Tuning a nanobody against Holliday junction resolvase

Target, Holliday junction resolvase: MAETIKIEFDIKPQQQERPRIGMKSEYNRSKTYTRRKPFLYDPKKTVEYKKQLAYLANLEKSVNYFEPLSGALALNVTFYILPPKSLSKVKHAMATKGELLPFKKPDLSNYIKSTEDALNGILWKDDAMLCDINAKKRFSDEEKIIIEVSKINDNQY

Starting binder, a nanobody (VHH): QVQLVESGGALVQPGGSLRLSCAASGFTFSTYPMSWYRQAPGKEREWVAAIGVRISITSYEDSVKGRFTISRDDARNTVYLQMNSLKPEDTAVYYCARPLKFLGRDADYWGQGTQVTVSS

Here is the predicted structure of the unmutated complex.
Amino acid sequence: MAETIKIEFDIKPQQQERPRIGMKSEYNRSKTYTRRKPFLYDPKKTVEYKKQLAYLANLEKSVNYFEPLSGALALNVTFYILPPKSLSKVKHAMATKGELLPFKKPDLSNYIKSTEDALNGILWKDDAMLCDINAKKRFSDEEKIIIEVSKINDNQY
Amino acid sequence: QVQLVESGGALVQPGGSLRLSCAASGFTFSTYPMSWYRQAPGKEREWVAAIGVRISITSYEDSVKGRFTISRDDARNTVYLQMNSLKPEDTAVYYCARPLKFLGRDADYWGQGTQVTVSS
């Protein structure tokens, strides 16, 4: 029996944004001086998205008592985003029917990155286990993410 | 007392459709995951599909994925299995169950079963 989990999250997809540079003070343990060094951090929208998605995934894990998947895994994910308000009524209808595709920024790869980071250790034990990834971005009248995770086979090493 | 009562089993032709229902009573239905199993003659009972506490999470056995759809109506305390594109190998007694876990094979309560027969 193959293990496949399909989950729908009612959340607005959010790309992985470019990290920002901050400065922080470091004290040595003798407390004789401080120095400042750069560090990278995610912008607010990326942080909030990852927290919210992780919260929703952990809620499903908790209320349904499932364990993170392990082994050689395949991920299929579809990101649903709203069509631009500037579209004509005809183009808007085409978009929600899947005939017009979102071919502008944000890049699909940045949706994948932020989402994979948020779900790491929750839906699967480690991102390293994802051997196959298939992803789509689509227009829809609802913002959501549909995720399928499946075990490719039972081989071990 | 927990009760699960399946209905909707019938004789259908290959390629046909059926909708099974499972009426639940004696527990707070909306707080439990639910699952369907089936047992063909001479075979062990096998898991078919599961639906989580929130209808946002489902899981299917590979041979039924794309053909069967599990759903639930918490207002009616009922779980459903919509079966499309039925094949002779789908012939079995179908059981509704309350699993201990969404992906677990163990369940603490079972229905009596409903017979589905796919034959010309």

The site combines a target strand running from Thr4 to Glu8, a helix carrying Glu60, Val63 and Asn64, and the loop residues Tyr65 and Phe66. The binder's CDR2 loop pairs with the strand through backbone hydrogen bonds and also reaches the helix, while its CDR3 loop lies against target Asn64, Ile5 and Phe66. Numbering is sequential along each chain and follows no antibody scheme.

Nothing here is measured in a lab: every structure and every effect is a computed prediction. Each variant is made from the baseline, the best design so far, and compared with it.

Problem: Would G52R with R105N hurt how this binder sticks to the target?

Solution: Yes, it is predicted to hurt badly. In the baseline, binder Gly52 in CDR2 grazes target Asn64, and binder Arg105 in CDR3 rests against target Met1. The variant cannot be placed reliably, so its contacts are unknown. Arginine may be too large for the space around the glycine, but neither swap is tested alone. Both are dropped.

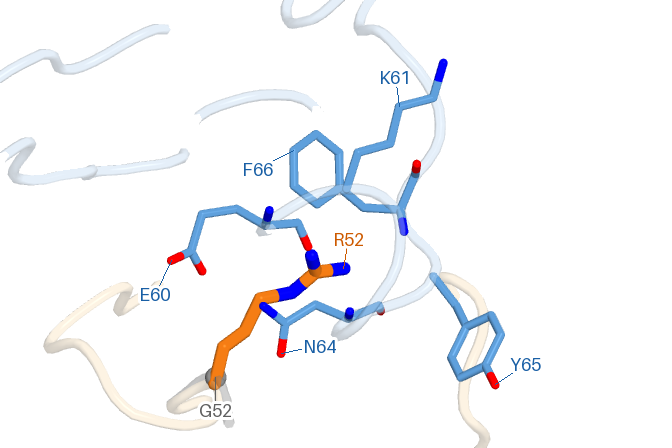
G52R overlaid on the baseline pose, with the old side chain gray, the new one orange, and target Glu60, Lys61, Asn64, Tyr65 and Phe66 blue. In every panel, a dashed line is a polar contact in that particular model; the description keeps to bonds found in a majority of the models.

Problem: Tighter or looser binding after S56R?

Solution: Neither, really, according to the prediction. Binder Ser56 in CDR2 lies against target Glu8, pairs with its backbone and hydrogen bonds to target Glu60. Arginine keeps the backbone pairing, leans on Glu60 and forms salt bridges with target Glu8 and Asp10. The charges match, but the gain may only offset the lost hydrogen bond. The baseline keeps serine.

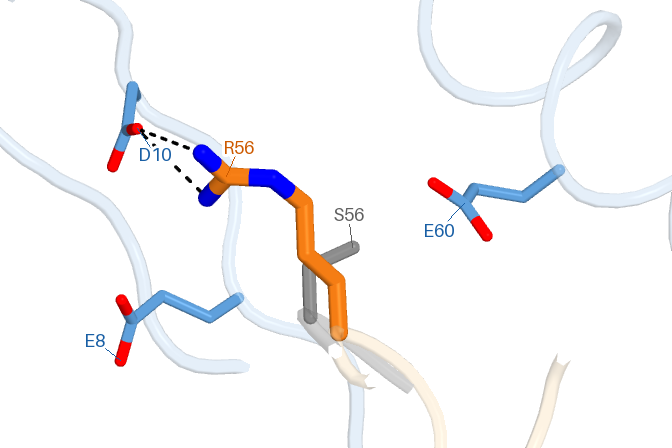
S56R with target Glu8, Asp10 and Glu60.

Problem: Is G52F with R54A likely to strengthen binding?

Solution: No, it is expected to weaken it greatly. In the baseline's CDR2, Gly52 sits at the edge of target Asn64, while Arg54 lies along target Glu60 and forms a salt bridge with it. No trustworthy pose emerges for the variant. Crowding by the phenyl ring, loss of the positive charge or both could be responsible, and neither swap is kept.

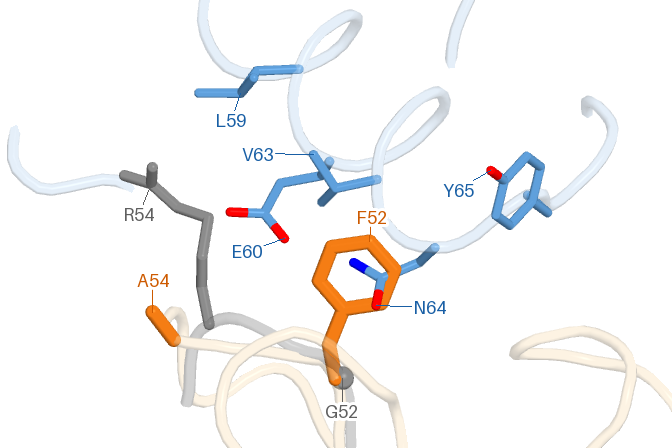
R54A and G52F overlaid on the baseline pose, with target Leu59, Glu60, Val63, Asn64 and Tyr65.

Problem: Is the interaction with the target likely to be reinforced by P33Y with S59N?

Solution: No, it is predicted to be severely undermined. Binder Pro33 in CDR1 only brushes target Asn64, and binder Ser59 in CDR2 hydrogen bonds to the backbone of target Thr4. The variant's placement is uncertain. Tyrosine could reshape a loop that proline holds rigid, and asparagine may not reproduce serine's short reach. The baseline stands.

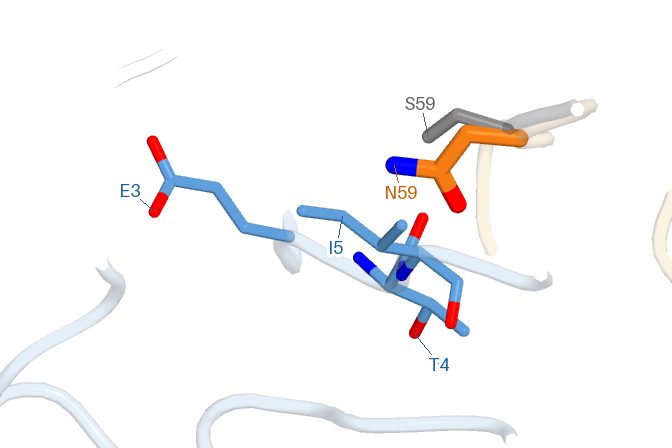
S59N overlaid on the baseline pose, with target Glu3, Thr4 and Ile5.

Problem: Which verdict describes the predicted binding consequence of I57W with R105L?

Solution: Decline. The drop is large, and both swaps are discarded. Binder Ile57 in CDR2 sits on a hydrophobic patch formed by target Ile5, Ile7 and Phe66, and binder Arg105 touches target Met1. The variant has no dependable pose. Tryptophan is also hydrophobic but may be too bulky here, although the leucine could share the blame.

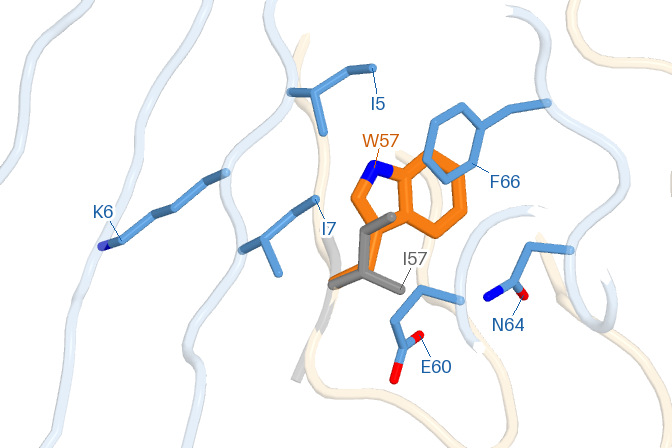
I57W overlaid on the baseline pose, with target Ile5, Ile7, Asn64 and Phe66.

Problem: Is I55G with I57M an upgrade?

Solution: Yes, a large predicted upgrade. Binder position 55 in CDR2 has no lasting target contact as either isoleucine or glycine. Binder Met57 holds the same patch of target Ile5, Ile7 and Phe66 and also reaches Asn64. Some packing is lost, between binder Arg54 and target Glu60 and between binder Ser56 and target Glu8.

Flexible, unbranched methionine may fit the patch better, and glycine may ease the loop's turn, but their shares cannot be separated. Both swaps enter the baseline.

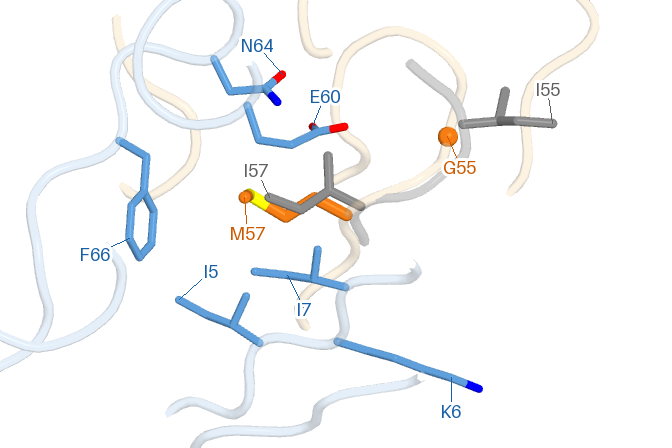
I57M and I55G with target Ile5, Ile7, Asn64 and Phe66.

Problem: Would M57N with L103I hurt the binder's hold on the target?

Solution: Yes, the predicted damage is heavy. Binder Met57 covers target Ile5, Ile7, Asn64 and Phe66, and binder Leu103 in CDR3 joins it on Ile5 and Phe66. The variant finds no convincing position. Short, polar asparagine seems a poor partner for this greasy surface, and isoleucine's different branching may add to the problem. Neither swap is kept.

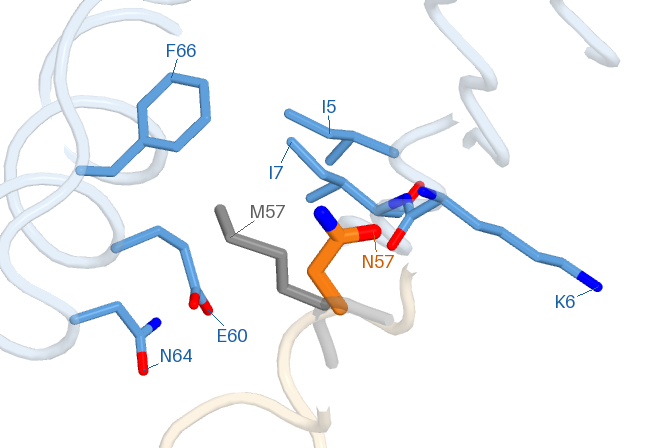
M57N overlaid on the baseline pose, with target Ile5, Ile7, Asn64 and Phe66.

Problem: Tighter or looser binding after V53A with S56R?

Solution: Tighter, as modelled. Binder Val53 in CDR2 rests on target Val63 and Asn64. Alanine gives up the packing on Asn64 but keeps the backbone hydrogen bond to it and the contact with Val63. Binder Arg56 retains the backbone pairing with target Glu8, trades serine's hydrogen bond to target Glu60 for packing, and forms a salt bridge with target Asp10. Nearby, binder Arg54 now touches target Leu59 and Val63, and binder Met57 touches target Glu60.

Since S56R alone is neutral in the starting design, the gain may come from alanine letting the loop settle against the helix, or from arginine working better in the altered loop. Both swaps join the baseline.

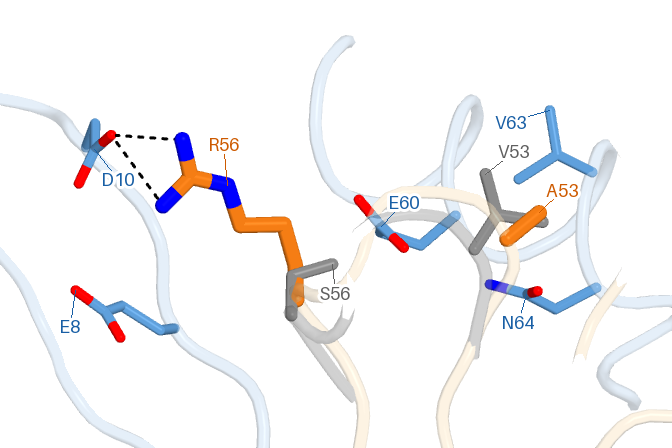
S56R and V53A with target Glu8, Asp10, Glu60, Val63 and Asn64.

Problem: Is G52N likely to strengthen binding?

Solution: No, predicted binding is far weaker. Where binder Gly52 hardly meets target Asn64, asparagine presses against it and hydrogen bonds to target Glu60. Binder Trp47, Tyr60 and Asp62 also gain contacts with target Ala2, Thr4 and Glu3, respectively.

However, target Asn64 loses its backbone hydrogen bond with binder Phe102 and its packing with binder Met57, and binder Arg54 leaves target Val63. A side chain here appears to shift the binder on the helix, at a cost the new contacts do not repay. Glycine stays.

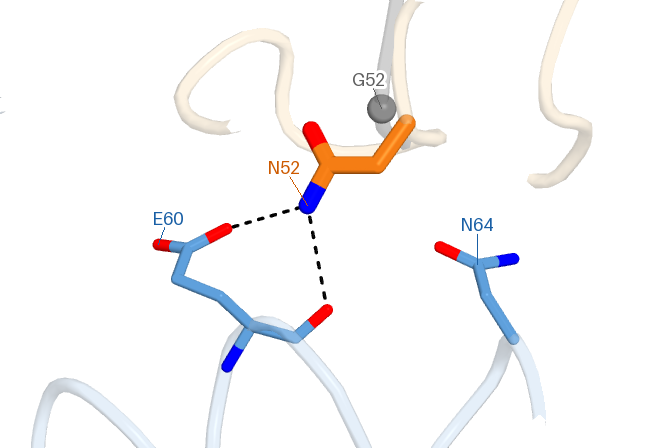
G52N with target Glu60 and Asn64.

Problem: Is the interaction likely to be reinforced by K101W with F102L?

Solution: No, it is predicted to be undermined. In CDR3, binder position 101 lies against target Tyr65 as either lysine or tryptophan. Binder Leu102, like phenylalanine, rests on target Asn64 and pairs with its backbone, and binder Ser59 gains a contact with target Ile5. These contacts do not explain the decline. The baseline is unchanged.

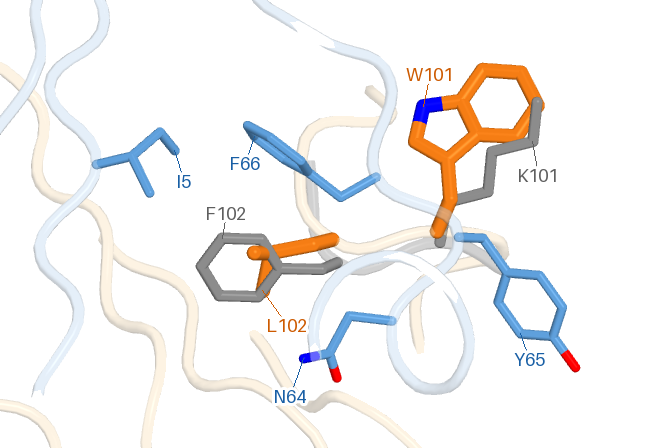
F102L and K101W with target Ile5, Asn64, Tyr65 and Phe66.

Problem: What is the expected effect on binding of S59R with L103P?

Solution: Decline. It is a steep one, so both swaps are dropped. Binder Arg59 lies against target Glu3 but lacks serine's hydrogen bond to the backbone of target Thr4. Binder Pro103 loses leucine's hold on target Ile5 and Phe66, and binder Met57 parts from target Asn64. Either the missing hydrogen bond or the less covered hydrophobic patch could account for the result.

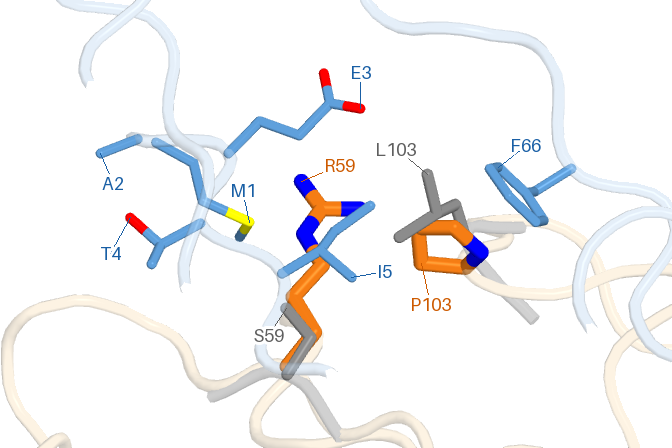
S59R and L103P with target Glu3, Thr4, Ile5 and Phe66.

Problem: Is R56G an upgrade?

Solution: No, a major predicted downgrade. Binder Gly56 still pairs with the backbone of target Glu8, but arginine's salt bridge to target Asp10 and its packing on target Glu60 vanish. Binder Arg54 also loses target Val63, and binder Phe102 loses its backbone bond to target Asn64.

Serine does about as well as arginine in the starting design, so charge is probably only part of the reason. Glycine may leave this strand too flexible, especially beside binder Gly55. Arginine stays.

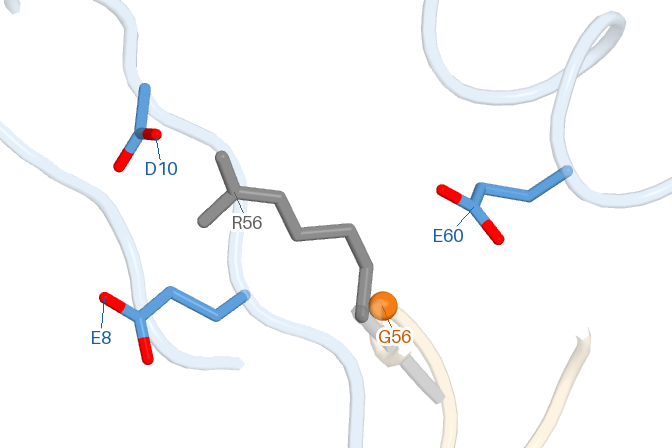
R56G with target Glu8, Asp10 and Glu60.

Problem: Would G52Y hurt how this binder sticks to the target?

Solution: Yes, it is predicted to hurt a great deal. Binder Gly52 only skims target Asn64, and with tyrosine in its place the binder cannot be positioned reliably. As with asparagine, the swap is harmful by itself, which suggests that glycine is valuable here for being small. The baseline keeps it.

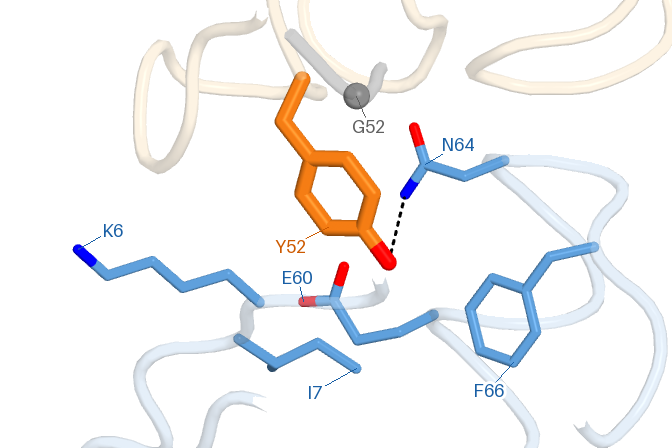
G52Y with target Lys6, Ile7, Glu60, Asn64 and Phe66.

Problem: Tighter or looser binding after P99Q?

Solution: Tighter, by prediction. Binder position 99 in CDR3 makes no consistent contact with the target before or after, so the contacts offer no explanation. Removing proline's backbone constraint may help the loop present its neighboring residues. The swap is carried into the baseline.

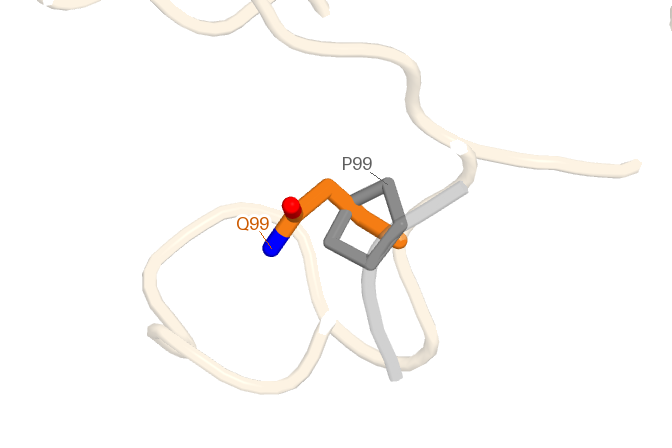
P99Q, with no target residue close enough to be drawn.

Problem: Is R54Q with L100R likely to strengthen binding?

Solution: No, it is expected to weaken it. Binder Arg54 lies across target Leu59, Glu60 and Val63 and forms a salt bridge with Glu60, whereas the shorter, neutral glutamine keeps no steady contact. Binder position 100 in CDR3 just grazes target Tyr65 as either residue. The lost grip on the helix is the likelier cause, though it is not isolated. Neither swap is kept.

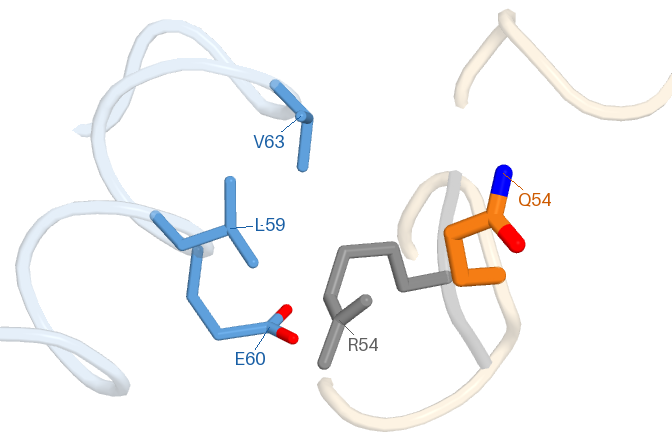
R54Q with target Leu59, Glu60 and Val63.

The best design overall carries V53A, I55G, S56R, I57M and P99Q. It is predicted to bind far better than the start, and its interface is modelled with confidence.

Final binder: QVQLVESGGALVQPGGSLRLSCAASGFTFSTYPMSWYRQAPGKEREWVAAIGARGRMTSYEDSVKGRFTISRDDARNTVYLQMNSLKPEDTAVYYCARQLKFLGRDADYWGQGTQVTVSS

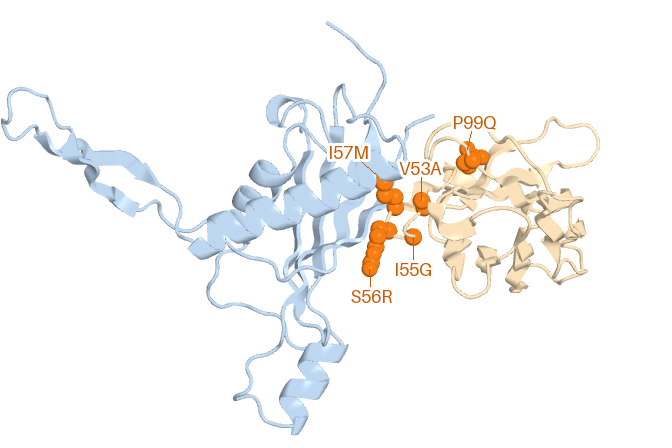
The whole final complex, with the target pale blue, the binder pale orange and the side chains that differ from the start as orange spheres.

The predictions favor a binder that pairs with the target's strand and covers the hydrophobic patch beside it. Binder Arg56 and Thr58 bond backbone to backbone with target Glu8 and Lys6, and the binder's small, polar Ser59 bonds to the backbone of target Thr4. The patch of target Ile5, Ile7 and Phe66 suits nonpolar side chains, with methionine at binder position 57 and leucine at 103, joined by phenylalanine at 102.

Along the helix, the predictions favor glycine at binder position 52 and a small residue at 53, with binder Ala53 and Phe102 both making backbone hydrogen bonds to target Asn64. Long, positive side chains suit the surrounding acids: binder Arg54 meets target Glu60, binder Arg56 meets target Asp10, and the binder's framework Lys65, never varied, meets target Glu148. The favored design also has Gly55 and Gln99, which may act through loop shape.

The predictions argue against a larger residue at binder position 52 and against glycine at 56. Less certainly, because these swaps come in pairs, they disfavor a very bulky or polar residue at 57, the removal of Arg54, Ser59 or Leu103, and K101W with F102L. Extra contacts are no guarantee of a better design, especially when they displace existing ones at the target's helix.